Engineer: This site sets nonpolar side chains among charged and polar ones, so a binder must cover the former without leaving the latter buried and unpartnered. The target is a methyltransferase domain-containing protein from Solirubrobacterales, and the binder is a nanobody.

Target: MTESFVTEPGPADLHAWHVLRPLLDWRPYLPFSSGSMRVSGLVHLCNTIVHSEPAEVVECGAGVSTIVLARLLAERGTGRITALEHDARWAEVVGRQIAAESLARVSRVIHAPLDDGWYDDDGVAGLPDAIDLLIVDGPPADSAELALARRPALDRLASRLGPGAVVVLDDIGRAGEQAVLAQWEETTDWSFERMPEEAIAVGRRPR

Starting nanobody: EVQLVESGGGVVQPGGSLRLSCVASRITGRIEFMAWYRQTPGNQRDWLATILTGDEILYADSVKGRFTVSRDNAKNTVYLQMNSLRPEDTALYYCRDVEGRYWGQGTLVTVSS

Predicted starting complex, target first:
């Protein structure tokens, strides 16, 4: 049976909500949706930040994950997150919440319209020169036409990804993301660990 | 460095069939994602189908069931089989490497009675 692009929550997601409570409780409302990263994947990203202490985090696709990660970075007092967002209205929504929560010192959203399916040159130029953790959760890839929309990430951002960089691809339960991972592993020296319950793949290059 | 050349367009009556070819040159052994598009005058190019690695092909709803994509790896050729053609299928048809940065000249399909 052909699976949908959206997987149902599992026991790991229920546990992940519990683990995330310190970043959710007593804080402003967050508009989680079916397009949001699975909370078990978000816990993995939080753990990566705690363990590796990346100085520059970049997220393709702004949203609830951007704000949760910004809350974590603010609590830790180190690191920054920059998000690219193609939709002007959504970029404004996320940016206003960042400002309202006083998270601007550790986070920002760049409105980067798509040019031929990828974030435009002006938007990409605003990214940090060196990215320690890249989270690929955009552009939208939730239709058959857009299935390969995230493929350009490693090529277009290659000059900013040093040997120690980590790349995370979200939504790996979808056929498009599976094809993207296969191409990346075939055409580059990146190697990805698939985490099917978290719906992410985590990539590194050989030491 | 992949160059793609479309062919097989022509004039056909409504209800007819055509088979378009897209020949790829300078294949380097890389995984290549190929897609078919069409364009009518004054409009944006419409995506029709994408062939992923292996056997999986994604189709636009407007052509699903009527158009079929296939690949012949020995000839480095991707085909678009178009059946049950309608006047609204009249367009310039393009194939494109999804990584590609250029559009070829395309092949014209005219469906008229």
């Amino acid at each position: 049976m052909t699976e949908s692009f959206v997987t149902e929550p599992g026991p790991a997601d229920l546990h992940a909500w519990h683990v995330l409570r310190p970043l959710l409780d007593w804080r402003p409302y967050l508009p989680f949706s079916s397009g949001s990263m699975r909370v078990s994947g978000l816990v993995h990203l939080c753990n990566t930040i705690v363990h590796s202490e990346p100085a520059e985090v970049v997220e393709c696709g702004a949203g609830v994950s951007t704000i949760v990660l910004a809350r974590l970075l603010a609590e830790r007092g180190t690191g920054r997150i920059t998000a690219l967002e193609h939709d002007a209205r959504w970029a404004e929504v996320v940016g206003r919440q960042i400002a309202a929560e006083s998270l601007a010192r550790v986070s920002r959203v760049i409105h980067a319209p798509l040019d031929d399916g990828w974030y435009d040159d002006d938007g990409v130029a605003g990214l940090p020169d060196a990215i320690d953790l890249l989270i690929v959760d955009g552009p939208p890839a939730d239709s058959a036409e857009l299935a390969l929309a995230r493929r350009p990430a490693l090529d277009r951002l290659a000059s900013r990804l040093g040997p120690g960089a980590v790349v995370v691809l979200d939504d790996i339960g979808r056929a498009g993301e599976q094809a993207v991972l296969a191409q990346w592993e075939e055409t580059t020296d990146w190697s990805f660990e698939r985490m099917p319950e978290e719906a992410i793949a985590v990539g590194r290059r050989p030491r | 460095e992949v160059q793609l050349v479309e062919s097989g367009g022509g004039v056909v009556q409504p209800g007819g069939s055509l088979r378009l070819s897209c020949v790829a040159s300078r294949i380097t052994g890389r995984i290549e994602f190929m897609a078919w598009y069409r364009q009518t005058p004054g409009n944006q190019r419409d995506w029709l189908a994408t062939i992923l690695t292996g056997d999986e092909i994604l189709y636009a709803d407007s052509v699903k069931g009527r158009f079929t994509v296939s690949r012949d790896n020995a000839k480095n050729t991707v085909y678009l089989q178009m059946n049950s053609l309608r006047p609204e299928d009249t367009a310039l048809y393009y194939c494109r490497d999804v990584e590609g940065r250029y559009w070829g000249q395309g092949t014209l399909v005219t469906v008229s009675s």

How do they meet?

Analyst: Every structure and binding effect discussed here is computed rather than measured. Numbering runs sequentially along each chain, not by an antibody scheme.

The nanobody's Phe33, in CDR1, rests against the target's helical residues Leu148, Arg151, Ala179 and Gln183. Its Leu52 in CDR2 and Val98 in CDR3 also touch that leucine, while its Trp47 and Leu58 meet the target loop at Ala144. Binder Arg96 and Glu99 form salt bridges with target Asp116 and Arg151, respectively.

Engineer: Taking that as the working design, would F33W+R96K be a stronger or weaker candidate?

Analyst: Far weaker, by prediction. Binder Phe33 touches four target residues and Arg96 holds a salt bridge, but the variant has no reliable placement, so neither replacement can be singled out.

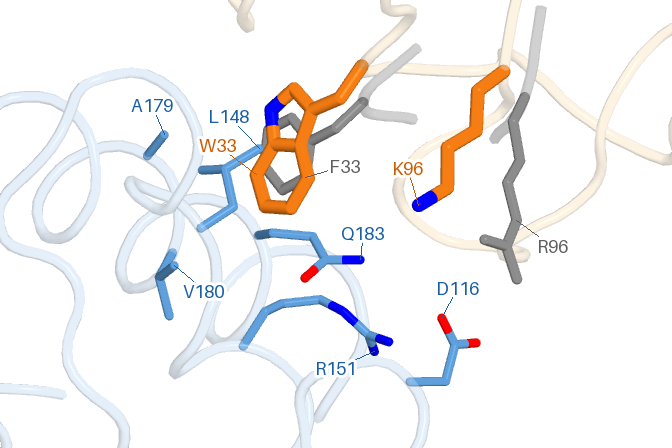
F33W+R96K near target Asp116, Leu148 and Arg151, with old side chains gray, new ones orange and target residues blue. Throughout, dashed lines are the polar contacts of just the one model drawn; a bond that most other predictions lack is treated as absent in the text.

Engineer: How is E32Y+G54K+G100R tagged: better, worse or tie?

Analyst: Better, as modelled, and all three replacements enter the working design. Binder Glu32 has no steady partner, whereas Tyr32 lies against target Gln183, Glu186 and Thr187 and hydrogen-bonds to Glu186. Binder Arg30 gains a salt bridge to that same glutamate. Binder positions 54 and 100 make no lasting contact before or after, so the tyrosine is the likeliest contributor, though this trial does not isolate it.

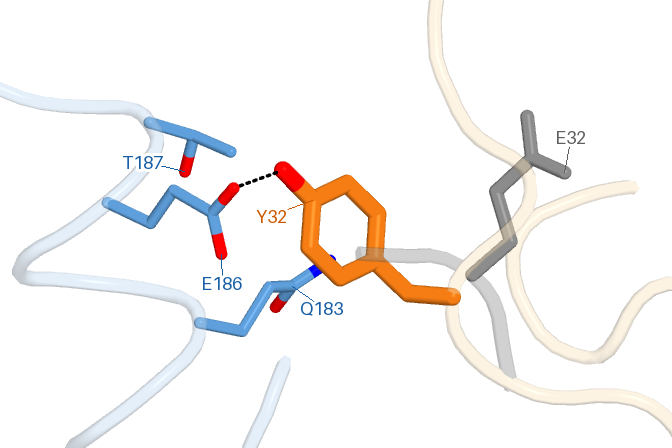
E32Y beside target Gln183, Glu186 and Thr187.

Engineer: Is Y32N+F33S predicted to improve on the working design?

Analyst: No, a large step backward. Binder Asn32 hydrogen-bonds with target Gln183 and Glu186, and binder Ser33 with target Arg151, but most of the two rings' packing disappears. The nanobody shifts, gaining some contacts while losing its Arg30 salt bridge. Small polar groups seem a poor exchange for aromatic surface.

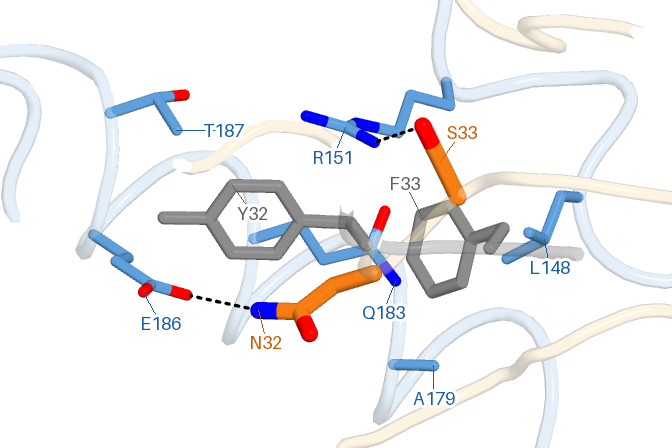
Y32N+F33S with target Leu148, Arg151, Gln183 and Glu186.

Engineer: Would Y32E alone bind more strongly or more weakly?

Analyst: More weakly, the prediction suggests. Restoring the binder's glutamate removes the ring's packing and hydrogen bond and puts a negative charge near target Glu186. With binder Lys54 and Arg100 still present, this isolates a benefit of Tyr32, which stays.

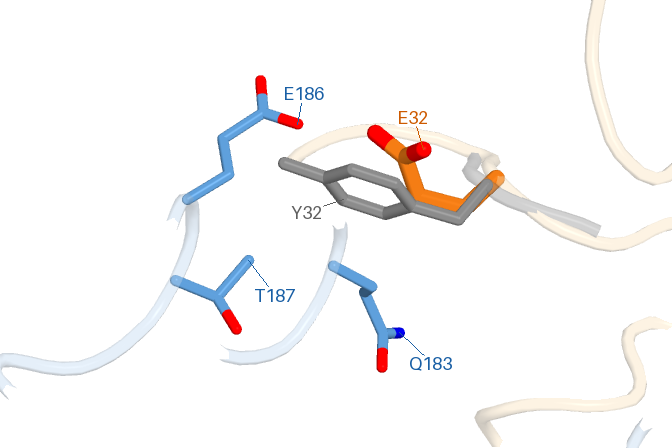
Y32E facing target Gln183, Glu186 and Thr187.

Engineer: Better, worse or tie for F33M+L52K+R101H?

Analyst: Predicted far worse. In the working design, Phe33 and Leu52 cover target Leu148 and Ala179, and binder Arg101 touches target Asp116. Lysine may suit that nonpolar patch poorly, but the variant's placement is too uncertain to show new contacts or assign blame.

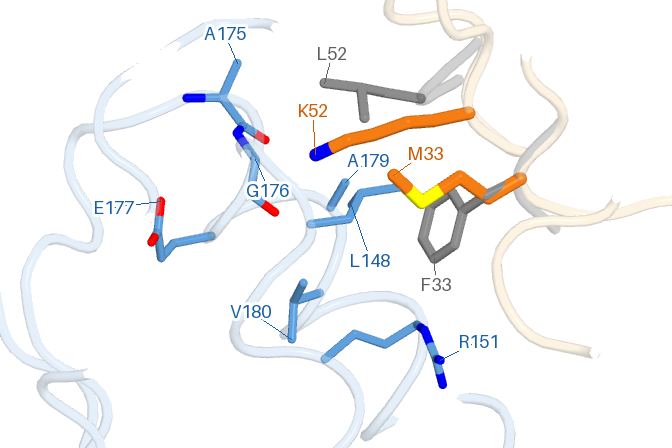
F33M+L52K laid onto the earlier design's pose, near target Leu148, Arg151, Ala175 and Ala179.

Engineer: Is E56Q+I57V expected to be an improvement?

Analyst: Yes, and both replacements carry forward. In CDR2, Glu56 rests on target Ala175, while Gln56 only grazes it. Neither isoleucine nor valine at binder position 57 holds a steady contact. The pair removes a charge and trims a side chain, but the contacts do not explain the gain.

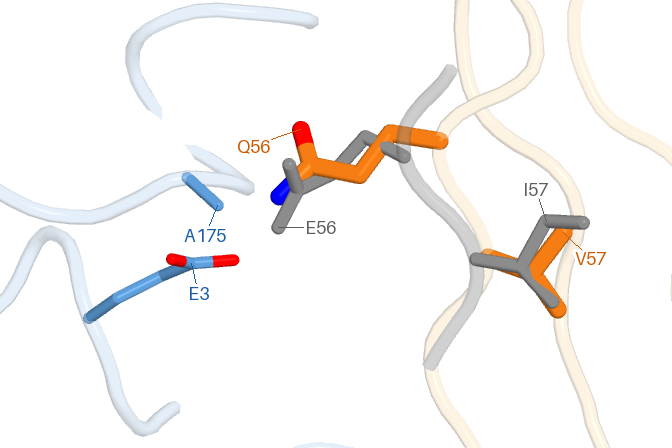
E56Q+I57V with target Glu3 and Ala175.

Engineer: Does Q56H+V98F+R101E make a stronger or weaker candidate?

Analyst: Weaker, as computed. Binder His56 stays marginal, and Phe98 meets target Leu148 more fully than valine does. However, binder Arg101 has a salt bridge to target Asp116 and a hydrogen bond to its backbone, whereas Glu101 sets acid beside acid. That reversal plausibly outweighs the added packing.

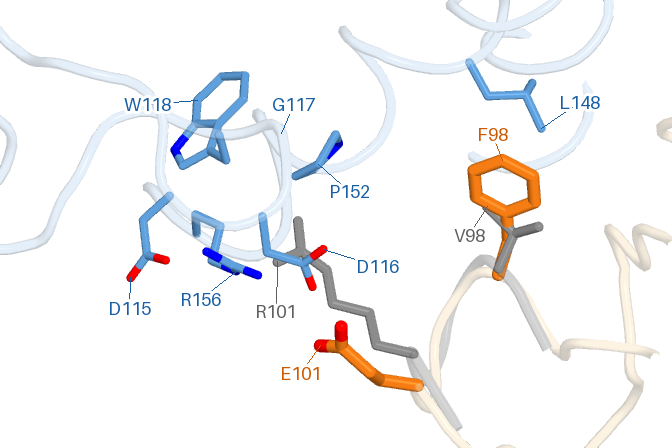
V98F+R101E near target Asp116, Leu148 and Arg156.

Engineer: Which tag fits E99V: better, worse or tie?

Analyst: Better, by prediction, so Val99 joins the working design. This CDR3 residue keeps the packing and backbone hydrogen bond with target Arg151, and trades glutamate's hydrogen bond to target Gln183 for packing. A compact nonpolar group may suit the carbon stretches of those polar side chains. The gain comes although binder Tyr32 loses its hydrogen bond and Leu52 leaves target Ala175.

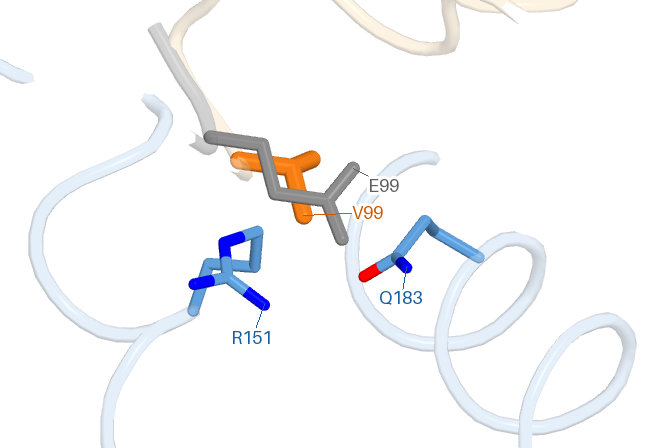
E99V beside target Arg151 and Gln183.

Engineer: Do the predictions make Y32S+F33Q+T50I an improvement?

Analyst: No, a major setback. Both binder rings that cover the helix around target Gln183 are removed, while binder Thr50 only brushes target Leu148 beforehand. Losing the rings is the likely cause, but no dependable arrangement emerges to show what the new residues do.

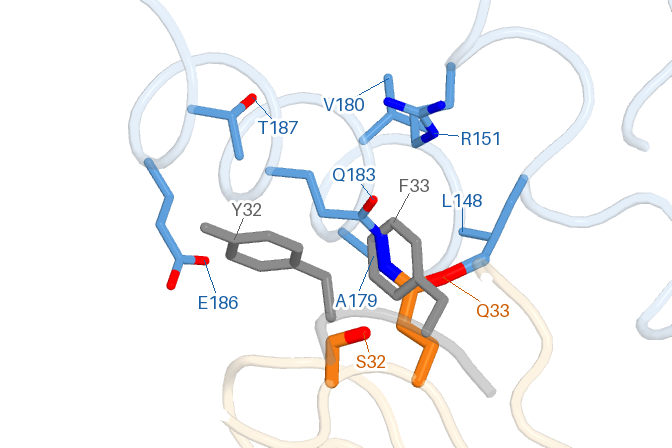
Y32S+F33Q with target Leu148, Ala179, Gln183 and Glu186.

Engineer: Would R30G+L52N+Q56K be stronger or weaker?

Analyst: Much weaker, as modelled, with no trustworthy bound position. The binder gives up the arginine paired with target Glu186 and the leucine covering target Leu148 and Ala179. Either loss could matter more than changing its peripheral Gln56, but their shares are unknown.

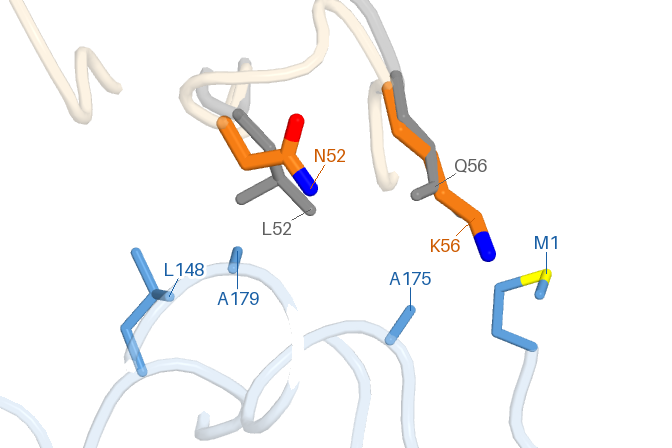
L52N+Q56K laid onto the earlier design's pose, near target Leu148, Ala175 and Ala179.

Engineer: Is Q56E+V98I+V99D better, worse or tied?

Analyst: Predicted worse. Binder Asp99 gains a salt bridge to target Arg151 and a hydrogen bond to Gln183, but loses valine's packing on that glutamine. Binder Ile98 makes a backbone hydrogen bond with the same arginine instead of covering target Leu148, and binder Glu56 remains marginal. The new polar bonds may not repay the lost packing and the cost of stripping water from a charge.

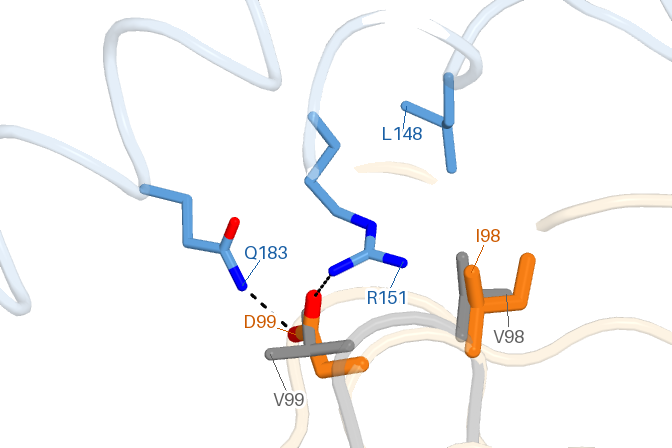
V98I+V99D with target Leu148, Arg151 and Gln183.

Engineer: Is F33W by itself a predicted improvement?

Analyst: No, a long step backward. Binder Trp33 touches all four of phenylalanine's partners plus target Val180, yet the nanobody moves and its Leu58 leaves target Ala144. The larger ring apparently fits only by displacing the binder, so more contact at one position need not help the whole interface.

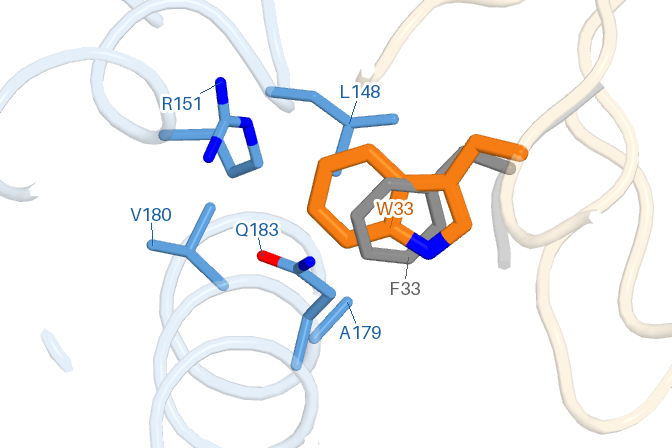
F33W among target Leu148, Arg151, Ala179, Val180 and Gln183.

Engineer: Stronger or weaker with L52I+V99L?

Analyst: Far weaker, according to the prediction. Binder Ile52 keeps target Leu148 but touches Ala175 in place of Ala179. Binder Leu99 still meets target Arg151, but loses the backbone hydrogen bond and the Gln183 contact. Both replacements are nonpolar, which suggests that shape matters, though either could be responsible.

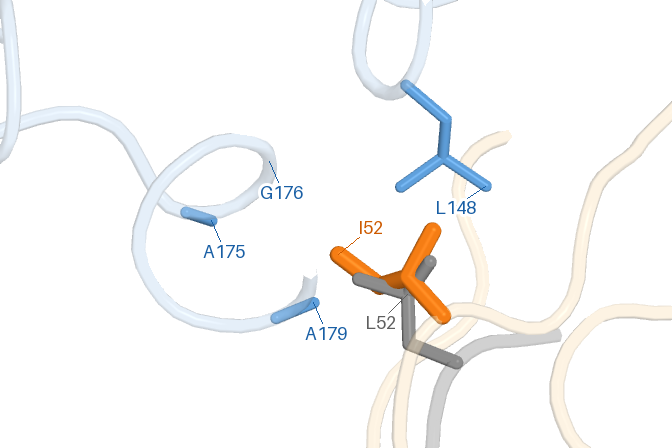
L52I near target Leu148, Ala175 and Ala179.

Engineer: What tag does Q56V+V99E get?

Analyst: Worse, as computed. Binder Val56 loses a faint contact with target Ala175, and binder Glu99 returns to hydrogen bonding with target Gln183 instead of packing against it. The binder's Tyr32 hydrogen bond also returns, without rescuing the design. This agrees with the earlier preference for Val99, although position 56 may contribute.

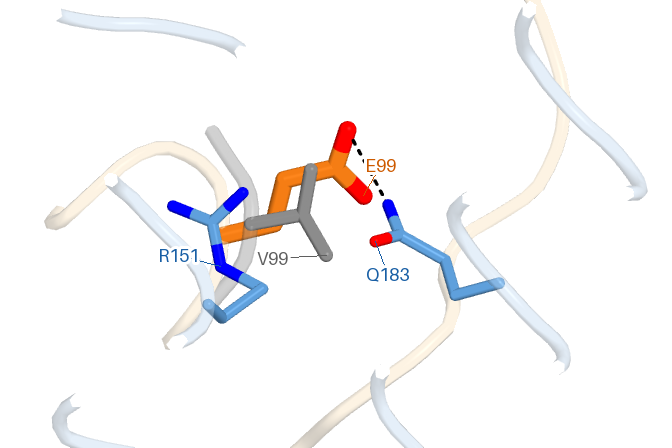
V99E beside target Arg151 and Gln183.

Engineer: Is Y32K+V99E+R101K expected to improve the working design?

Analyst: No, it falls far behind. Binder Lys32 holds none of tyrosine's contacts, and Glu99 hydrogen-bonds to target Gln183 but leaves Arg151. Binder Lys101 keeps the salt bridge to target Asp116 without arginine's bond to its backbone. Lost packing probably contributes, but the three effects cannot be separated.

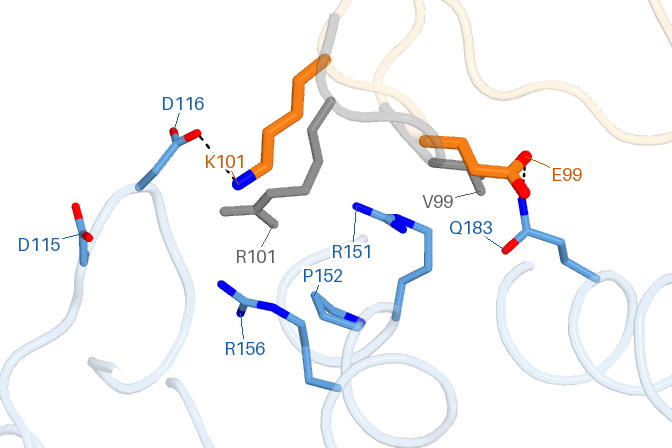
V99E+R101K with target Asp116, Arg151, Arg156 and Gln183.

Engineer: Would L58V be a stronger or weaker candidate?

Analyst: Far weaker, by prediction. Binder Leu58 reaches target Ala144, whereas the shorter valine finds no steady partner and the nanobody shifts. That small loop contact may help set the binder's orientation.

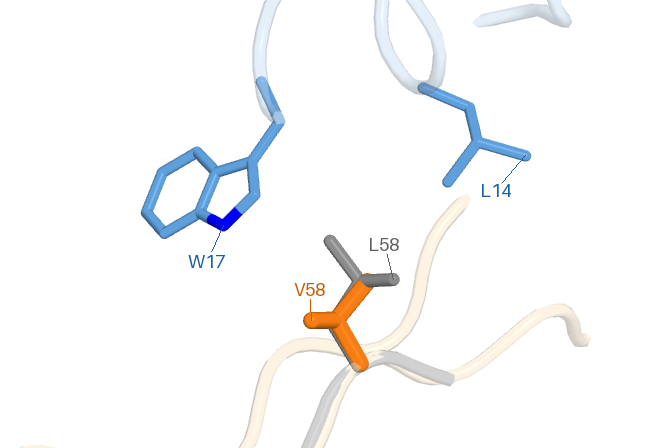
L58V with the old binder laid onto the new pose, showing target Leu14 and Trp17.

Engineer: Which design is best overall?

Analyst: The one carrying E32Y+G54K+E56Q+I57V+E99V+G100R. It is predicted to be far better than the start, with a confidently modelled interface.

Final nanobody: EVQLVESGGGVVQPGGSLRLSCVASRITGRIYFMAWYRQTPGNQRDWLATILTKDQVLYADSVKGRFTVSRDNAKNTVYLQMNSLRPEDTALYYCRDVVRRYWGQGTLVTVSS

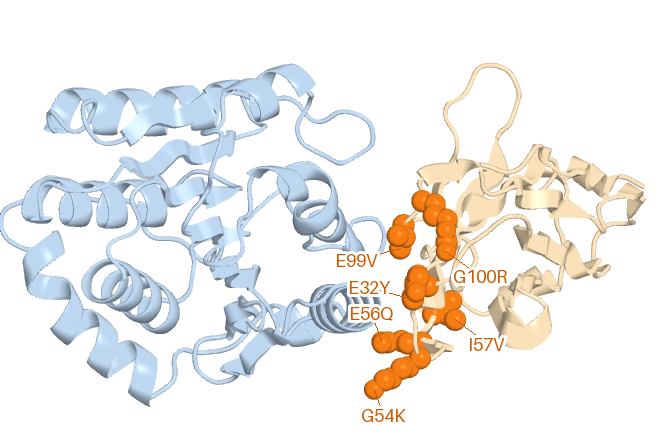
The final complex, with the target pale blue, the binder pale orange and side chains that differ from the start as orange spheres.

Engineer: What does this target want from a binder?

Analyst: The predictions favor closely fitted packing with charge pairs around it. Single replacements support four binder residues: Phe33 over target Leu148 and Ala179, Tyr32 along the helix at target Glu186, a compact Val99 against target Arg151 and Gln183, and a Leu58 long enough to reach target Ala144.

Combined replacements suggest, less firmly, keeping the binder's nonpolar Leu52 and Val98, its Arg30 opposite target Glu186, and its Arg96 and Arg101 opposite target Asp116. Binder Trp47 also makes contact but is untested.

In the binder, the predictions disfavor tryptophan at 33, small polar residues in place of both CDR1 rings, shortening position 58 to valine, and acids facing the target's acids. They also caution against giving up well-fitted packing for an extra hydrogen bond or salt bridge.